User: Which surface does this minibinder cover on its target, a peptidase S24-like protein from Bacillota?

Target: MNSDLGNKKIFAKNLSYYMEFYSKTRNEICKDLGLSYTTFTSWLTGTNYPRIDKIESLAKYFNINKADLIEEKYKTNPSKEKLQSVRIPVLGYVIAGIPIDAIEDILDYEEISAELAATGDFFCLKVKGNSMEPTFTEGDVLVIRQQPDVESNEIAVVLVNGAEGTVKRIKKSSAGITLIGDNVSSFLPVFYTNEEIQQLPVKIIGKVIELRRSF

Starting binder: SKERLDLIRGALRAIGFALVSLIDAGAVNEKVIKGAKKFVKLYKKYNIDDPELKYYNKKIEEFLKKQ

This is the structural model for those sequences.
Amino acid sequence: MNSDLGNKKIFAKNLSYYMEFYSKTRNEICKDLGLSYTTFTSWLTGTNYPRIDKIESLAKYFNINKADLIEEKYKTNPSKEKLQSVRIPVLGYVIAGIPIDAIEDILDYEEISAELAATGDFFCLKVKGNSMEPTFTEGDVLVIRQQPDVESNEIAVVLVNGAEGTVKRIKKSSAGITLIGDNVSSFLPVFYTNEEIQQLPVKIIGKVIELRRSF
Amino acid sequence: SKERLDLIRGALRAIGFALVSLIDAGAVNEKVIKGAKKFVKLYKKYNIDDPELKYYNKKIEEFLKKQ
Repeated sequence: MNSDLGNKKIFAKNLSYYMEFYSKTRNEICKDLGLSYTTFTSWLTGTNYPRIDKIESLAKYFNINKADLIEEKYKTNPSKEKLQSVRIPVLGYVIAGIPIDAIEDILDYEEISAELAATGDFFCLKVKGNSMEPTFTEGDVLVIRQQPDVESNEIAVVLVNGAEGTVKRIKKSSAGITLIGDNVSSFLPVFYTNEEIQQLPVKIIGKVIELRRSF
Repeated sequence: SKERLDLIRGALRAIGFALVSLIDAGAVNEKVIKGAKKFVKLYKKYNIDDPELKYYNKKIEEFLKKQ
């Protein structure tokens, strides 16, 4: 039917526009419409195109026409948008937990394209330790998109037992999730049952999108 | 400066998301409560007009009132 990447990008752009225009967050929309956050994020990234019933639900939610979501309704200057970059904060080391106390002293940043920044909210963490070697090593800067879930085999920022942070590869099953350090000779996988995920809790807060390393 | 405020906004967005994620999962511990109190303080201090931060702050204030 519709496999055109242009249609996915047009929908993502329109969706982002109406979310900003009506001051609606991803969390609000997903709650109000009973949508998976991961599925909704895939629409915002231009990775997937929603089925027609989802487009109708969103149009009704924003009190707009379906055409407002699927057609290119406004023009931007593409050369200006593609040249623009967005600064995102480097929050500190991945192990430090929630770094709320250091917010006022944040001076470090990375730049990402405006196109990428439009897909969600981003932050950076510095790698400490060697649990993910050789995939990344201490001192690397990770670009992370805020999201509550990842697909199996993706690398996620995970908060365990309240606020302790880790970055690990995720393997999902019906029984729970496994956190895998890619340095398998030195680090054993850690499995959490569905009950443990709920009780500790174990929360995914972002997906690692990019690794940045200077030589 | 405006550039520094944008970095603080991004940091608050990341931390607000993490706190709300833990709150929605039912995490009630000293670290979450401390982080939640600090978030509300910083949100008010910087007075940033940001719809994501407003949403996080509303959720976090509701959580704190129940504690």

Reply: Its first helix lies across a largely hydrophobic surface formed by target strand residues P89, F123 and I205 and the loop from I98 to I106. Helix 2 flanks that loop, while helix 3 reaches the target's N-terminal region. All structures here are modeled, so every effect on binding is a prediction rather than a measurement. Each variant is compared with the parent, the best design so far.

User: What does E3D do?

Reply: Predicted binding is about the same, so the parent stays. In helix 1, aspartate keeps the salt bridge that glutamate makes with target R87, suggesting that either length of acidic side chain serves.

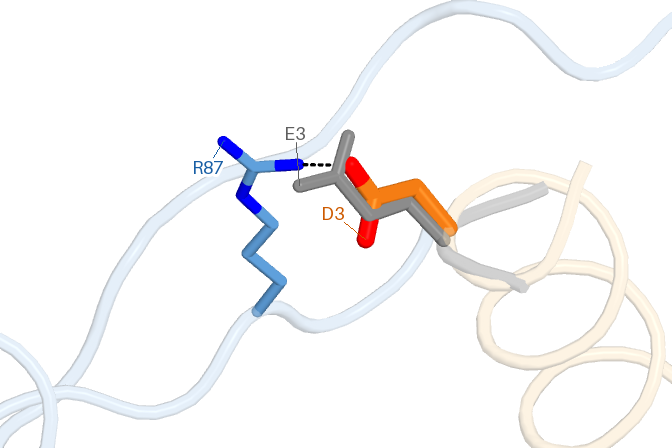
E3D beside target R87, with the old side chain gray, the new one orange and the target blue. Each close-up shows one of several predicted models, with close polar atoms joined by dashes; a bond that most other predictions lack is treated as absent in the text.

User: What about K45Y?

Reply: It leaves predicted binding essentially unchanged and is not kept. Helix 2 loses the lysine's salt bridge to target E104, and binder Y46 also lets go of that residue, so these contacts seem dispensable here.

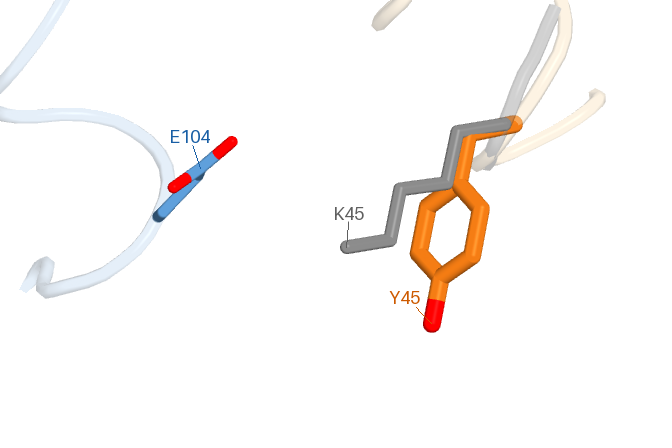
K45Y and target E104.

User: And G35K?

Reply: This substitution is predicted to boost binding, and it joins the parent. The helix 2 glycine only grazes target I100, whereas lysine lies against I98 and I100 and hydrogen-bonds to the I98 backbone. A long hydrocarbon stem with a polar tip plausibly suits a loop offering both greasy side chains and exposed carbonyls.

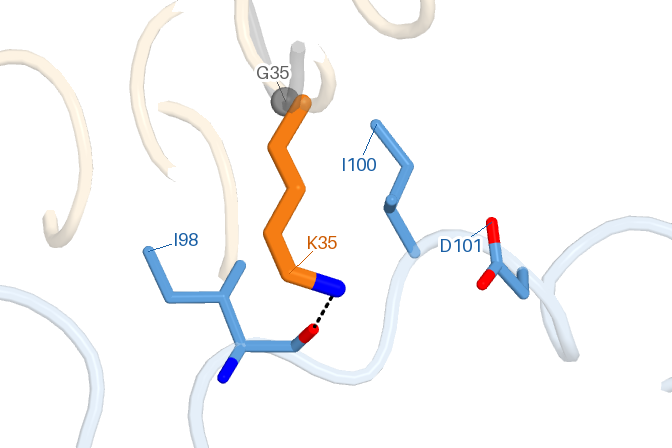
G35K with target I98, I100 and D101.

User: How does A14I/L22P fare?

Reply: The pair is predicted to diminish binding and is dropped. In helix 1, I14 gains target L91 but loses the backbone hydrogen bond to Q146, while P22 trades target L159 and K203 for P201. Proline may also distort the helix, though neither substitution is tested alone.

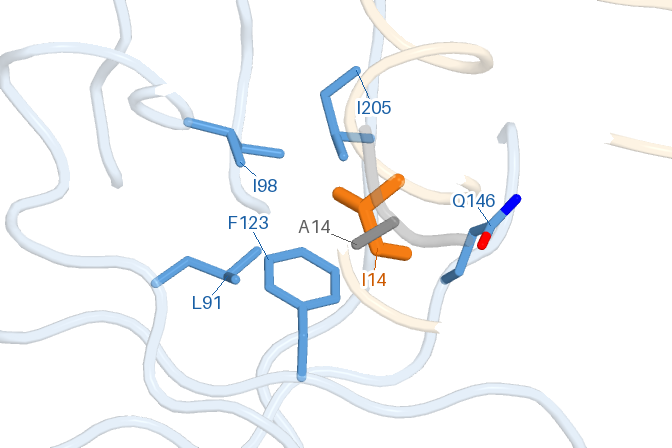
A14I among target L91, I98, F123, Q146 and I205.

User: What happens with I15A/Y56R?

Reply: Together they are predicted to boost binding, and both carry forward. In helix 1, alanine keeps target P99 and I100 but gives up I98 and I103. In helix 3, arginine replaces tyrosine's hydrogen bond to target N27 with bonds to the backbone of E20 and F21. Less bulk may let helix 1 settle against the loop while arginine anchors helix 3, but the credit cannot be divided.

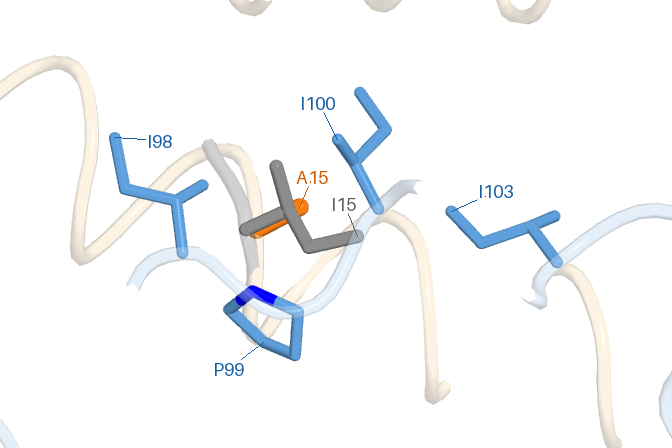
I15A beside target I98, P99, I100 and I103.

User: What about S21W/E52V?

Reply: This variant is predicted to diminish binding sharply, so the parent stands. In helix 1, serine touches target K203, and tryptophan adds T25, P148 and I204. In helix 3, valine keeps target F21 and removes a negative charge near D121. However, binder A14 and K35 lose hydrogen bonds to target Q146 and A96, and binder A18 leaves target I205. The large ring may wedge the interface apart, though its effect is not isolated.

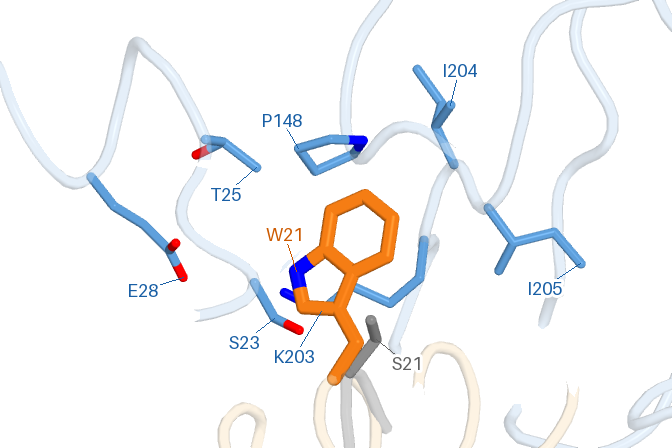
S21W with target residues including T25, P148, K203 and I204.

User: And A18I?

Reply: It is predicted to diminish binding, and alanine stays. This helix 1 position keeps target I205 but switches from I98 to P99. Nearby, binder A11 and R13 lose packing against target L91 and D121, and binder A14 loses its hydrogen bond. The branched side chain probably needs more room than the site offers.

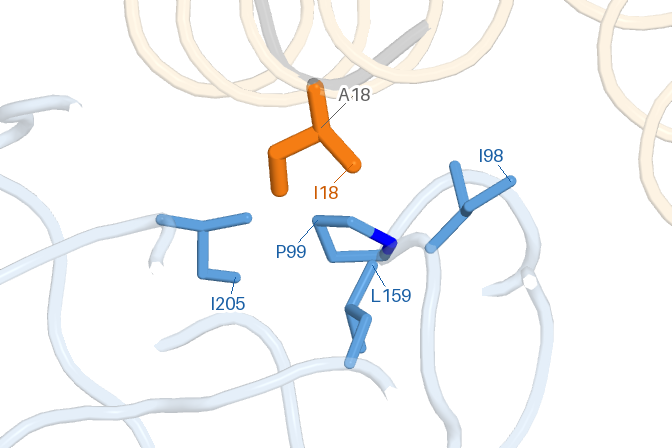
A18I among target I98, P99, L159 and I205.

User: What does V20I do?

Reply: V20I is predicted to diminish binding and is set aside. Neither side chain at this helix 1 position makes lasting contact with the target, so direct contacts do not explain the result. The effect may be indirect, since binder R13 and F17 lose packing against target D121 and S23, and binder A14 loses its bond to Q146.

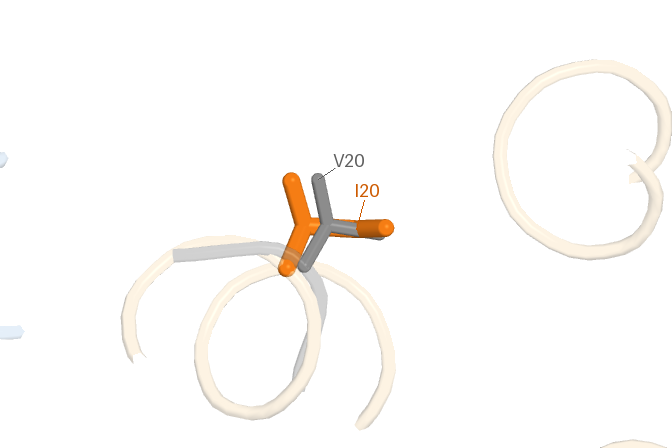
V20I, with no target residue close enough to draw.

User: How about Y55R?

Reply: Arginine here is predicted to diminish binding, so tyrosine remains. The helix 3 ring rests against target F21 and Y22, while arginine finds no stable partner. That aromatic patch appears to prefer a ring to a flexible, charged chain.

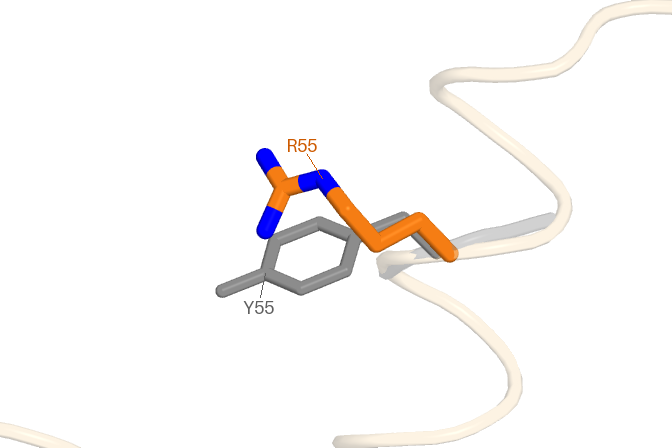
Y55R, with the old binder overlaid on the new pose.

User: What is the effect of L7Y/L12Y?

Reply: These substitutions are predicted to diminish binding greatly, and neither is kept. In helix 1, L7 nestles among target R87, I88, P89, I106 and Y109, and tyrosine loses I88 and P89. Position 12 touches target I103 either way, while binder K35 loses its bond to the target A96 backbone. Rigid, polar-tipped rings may fit one or both leucine sites poorly.

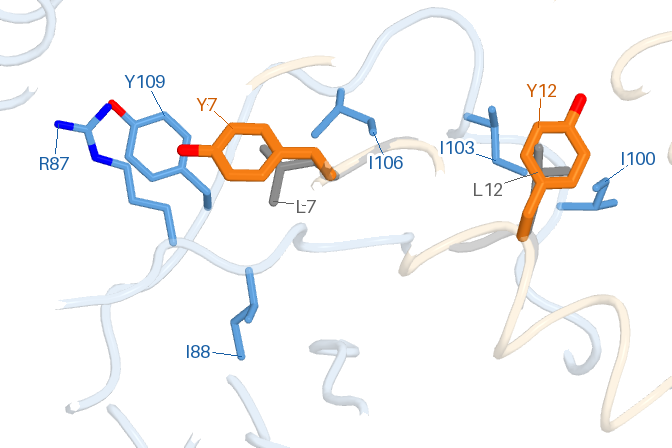
L7Y/L12Y with target R87, I88, I100, I103, I106 and Y109.

User: And L7I/A27V?

Reply: The combination is predicted to diminish binding, leaving the parent in place. Binder I7 loses target I88 and Y109, while V27, in a binder loop, touches target P201 just as alanine does. Binder K38 also loses its salt bridge to target D101. Leucine's shape may matter as well as its hydrophobicity, although valine could share the blame.

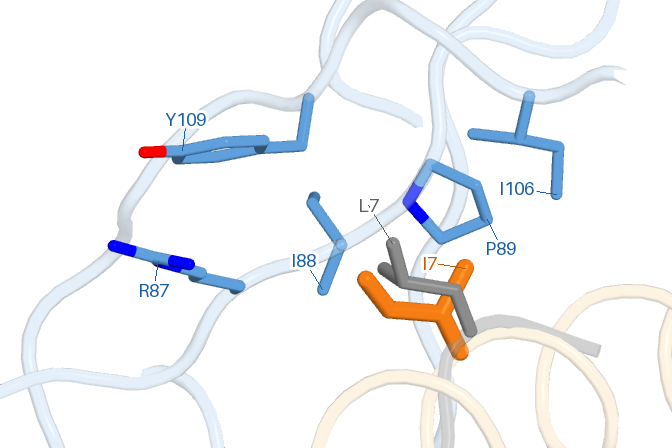
L7I among target R87, I88, P89, I106 and Y109.

User: What about L12D/A25G?

Reply: It is predicted to diminish binding severely and is discarded. In the parent's helix 1, L12 touches target I103 and A25 touches target P201. The variant cannot be placed reliably, so its contacts are unknown. A charge beside a hydrophobic residue and a helix-loosening glycine are both plausible causes.

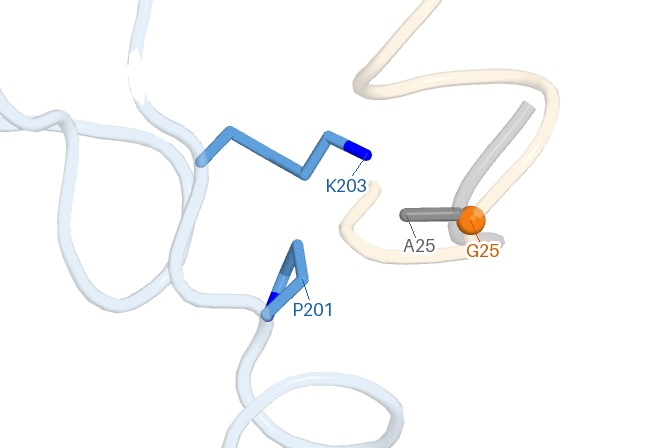
A25G near target P201 and K203, with the variant overlaid on the parent's pose.

User: How does A15P/L42Y compare?

Reply: This pair is predicted to diminish binding and is not carried forward. Both positions keep their target partners: P99 and I100 for residue 15, and I100, I103 and E104 for residue 42 in helix 2. Farther away, binder L7 loses target I88, P89 and I106. Proline may bend helix 1, or the larger tyrosine may shift the binder.

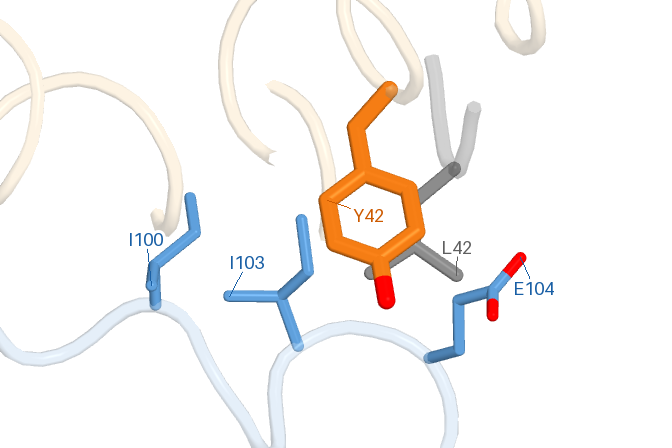
L42Y beside target I100, I103 and E104.

User: What happens with A15L/A18Y?

Reply: The two are predicted to diminish binding by a large margin, so both alanines stay. Binder L15 exchanges target P99 for I98, and Y18 exchanges target I205 for L159. Binder L19 and L22 lose their hold on target I98, and binder A11 leaves target L91. As with A18I, extra bulk on this face of helix 1 seems to displace its neighbors.

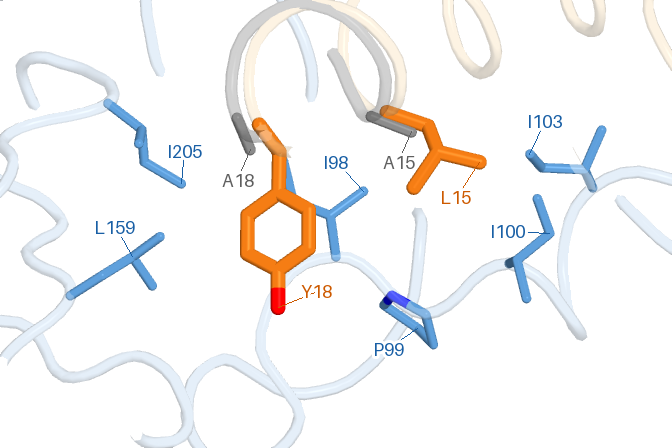
A15L/A18Y among target I98, P99, I100, I103, L159 and I205.

User: And G10Q/E52K?

Reply: This variant is predicted to boost binding and becomes the parent. In helix 1, glycine hardly reaches target P89, whereas glutamine lies against I88 and P89 and hydrogen-bonds to the R87 backbone. In helix 3, glutamate sits near the like-charged target D121. Lysine instead forms salt bridges with target D121 and E20, keeps F21 and adds Y17. Binder R56 also pairs with target E20, though binder F17 loses target Q146. Filling a gap and matching charges may both help, but their shares are unresolved.

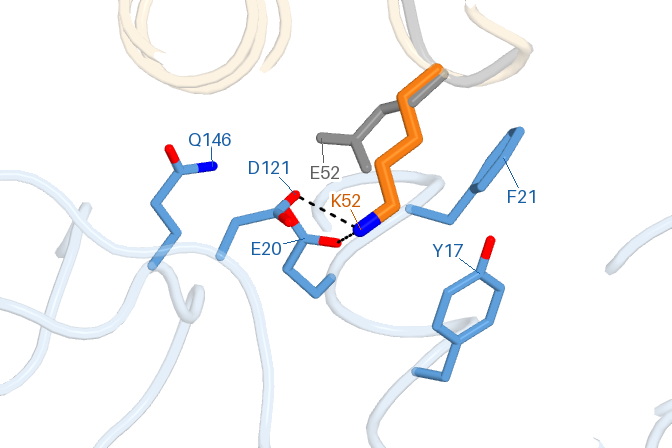
E52K with target Y17, E20, F21, D121 and Q146.

User: Which design is best overall?

Reply: The one carrying G10Q/I15A/G35K/E52K/Y56R, which together are predicted to boost binding greatly over the start, with a confidently modeled interface.

Final binder: SKERLDLIRQALRAAGFALVSLIDAGAVNEKVIKKAKKFVKLYKKYNIDDPKLKYRNKKIEEFLKKQ

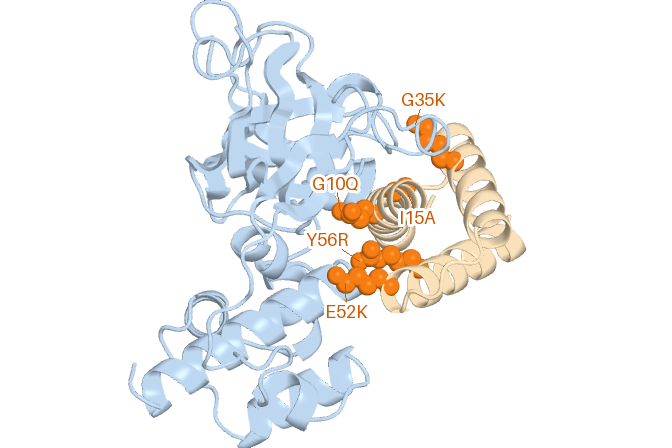
The final complex, with the target pale blue, the binder pale orange and G10Q/I15A/G35K/E52K/Y56R as orange spheres.

User: What does this target want from a binder?

Reply: The predictions favor a closely fitting hydrophobic face on helix 1. That means leucine at binder position 7 beside target P89 and Y109, L12 against target I103, F17 against target P148 and I205, and L22 by target L159. Between them, alanines at 14, 15 and 18 appear to let the helix sit close.

Around that core, they favor long polar side chains that reach the target backbone, as binder Q10, K35 and R56 do. Helix 3 does best with positive charge at 52 and 56 facing the target's acidic E20 and D121 patch, and an aromatic ring at 55 against target F21 and Y22. Binder positions 3 and 45 tolerate the substitutions tried.

The predictions disfavor added bulk at binder positions 18 and 20, and arginine at 55. Paired substitutions, which are harder to interpret, also argue against large residues at 15 and 21, replacing the leucines at 7 and 12, and putting proline into helix 1.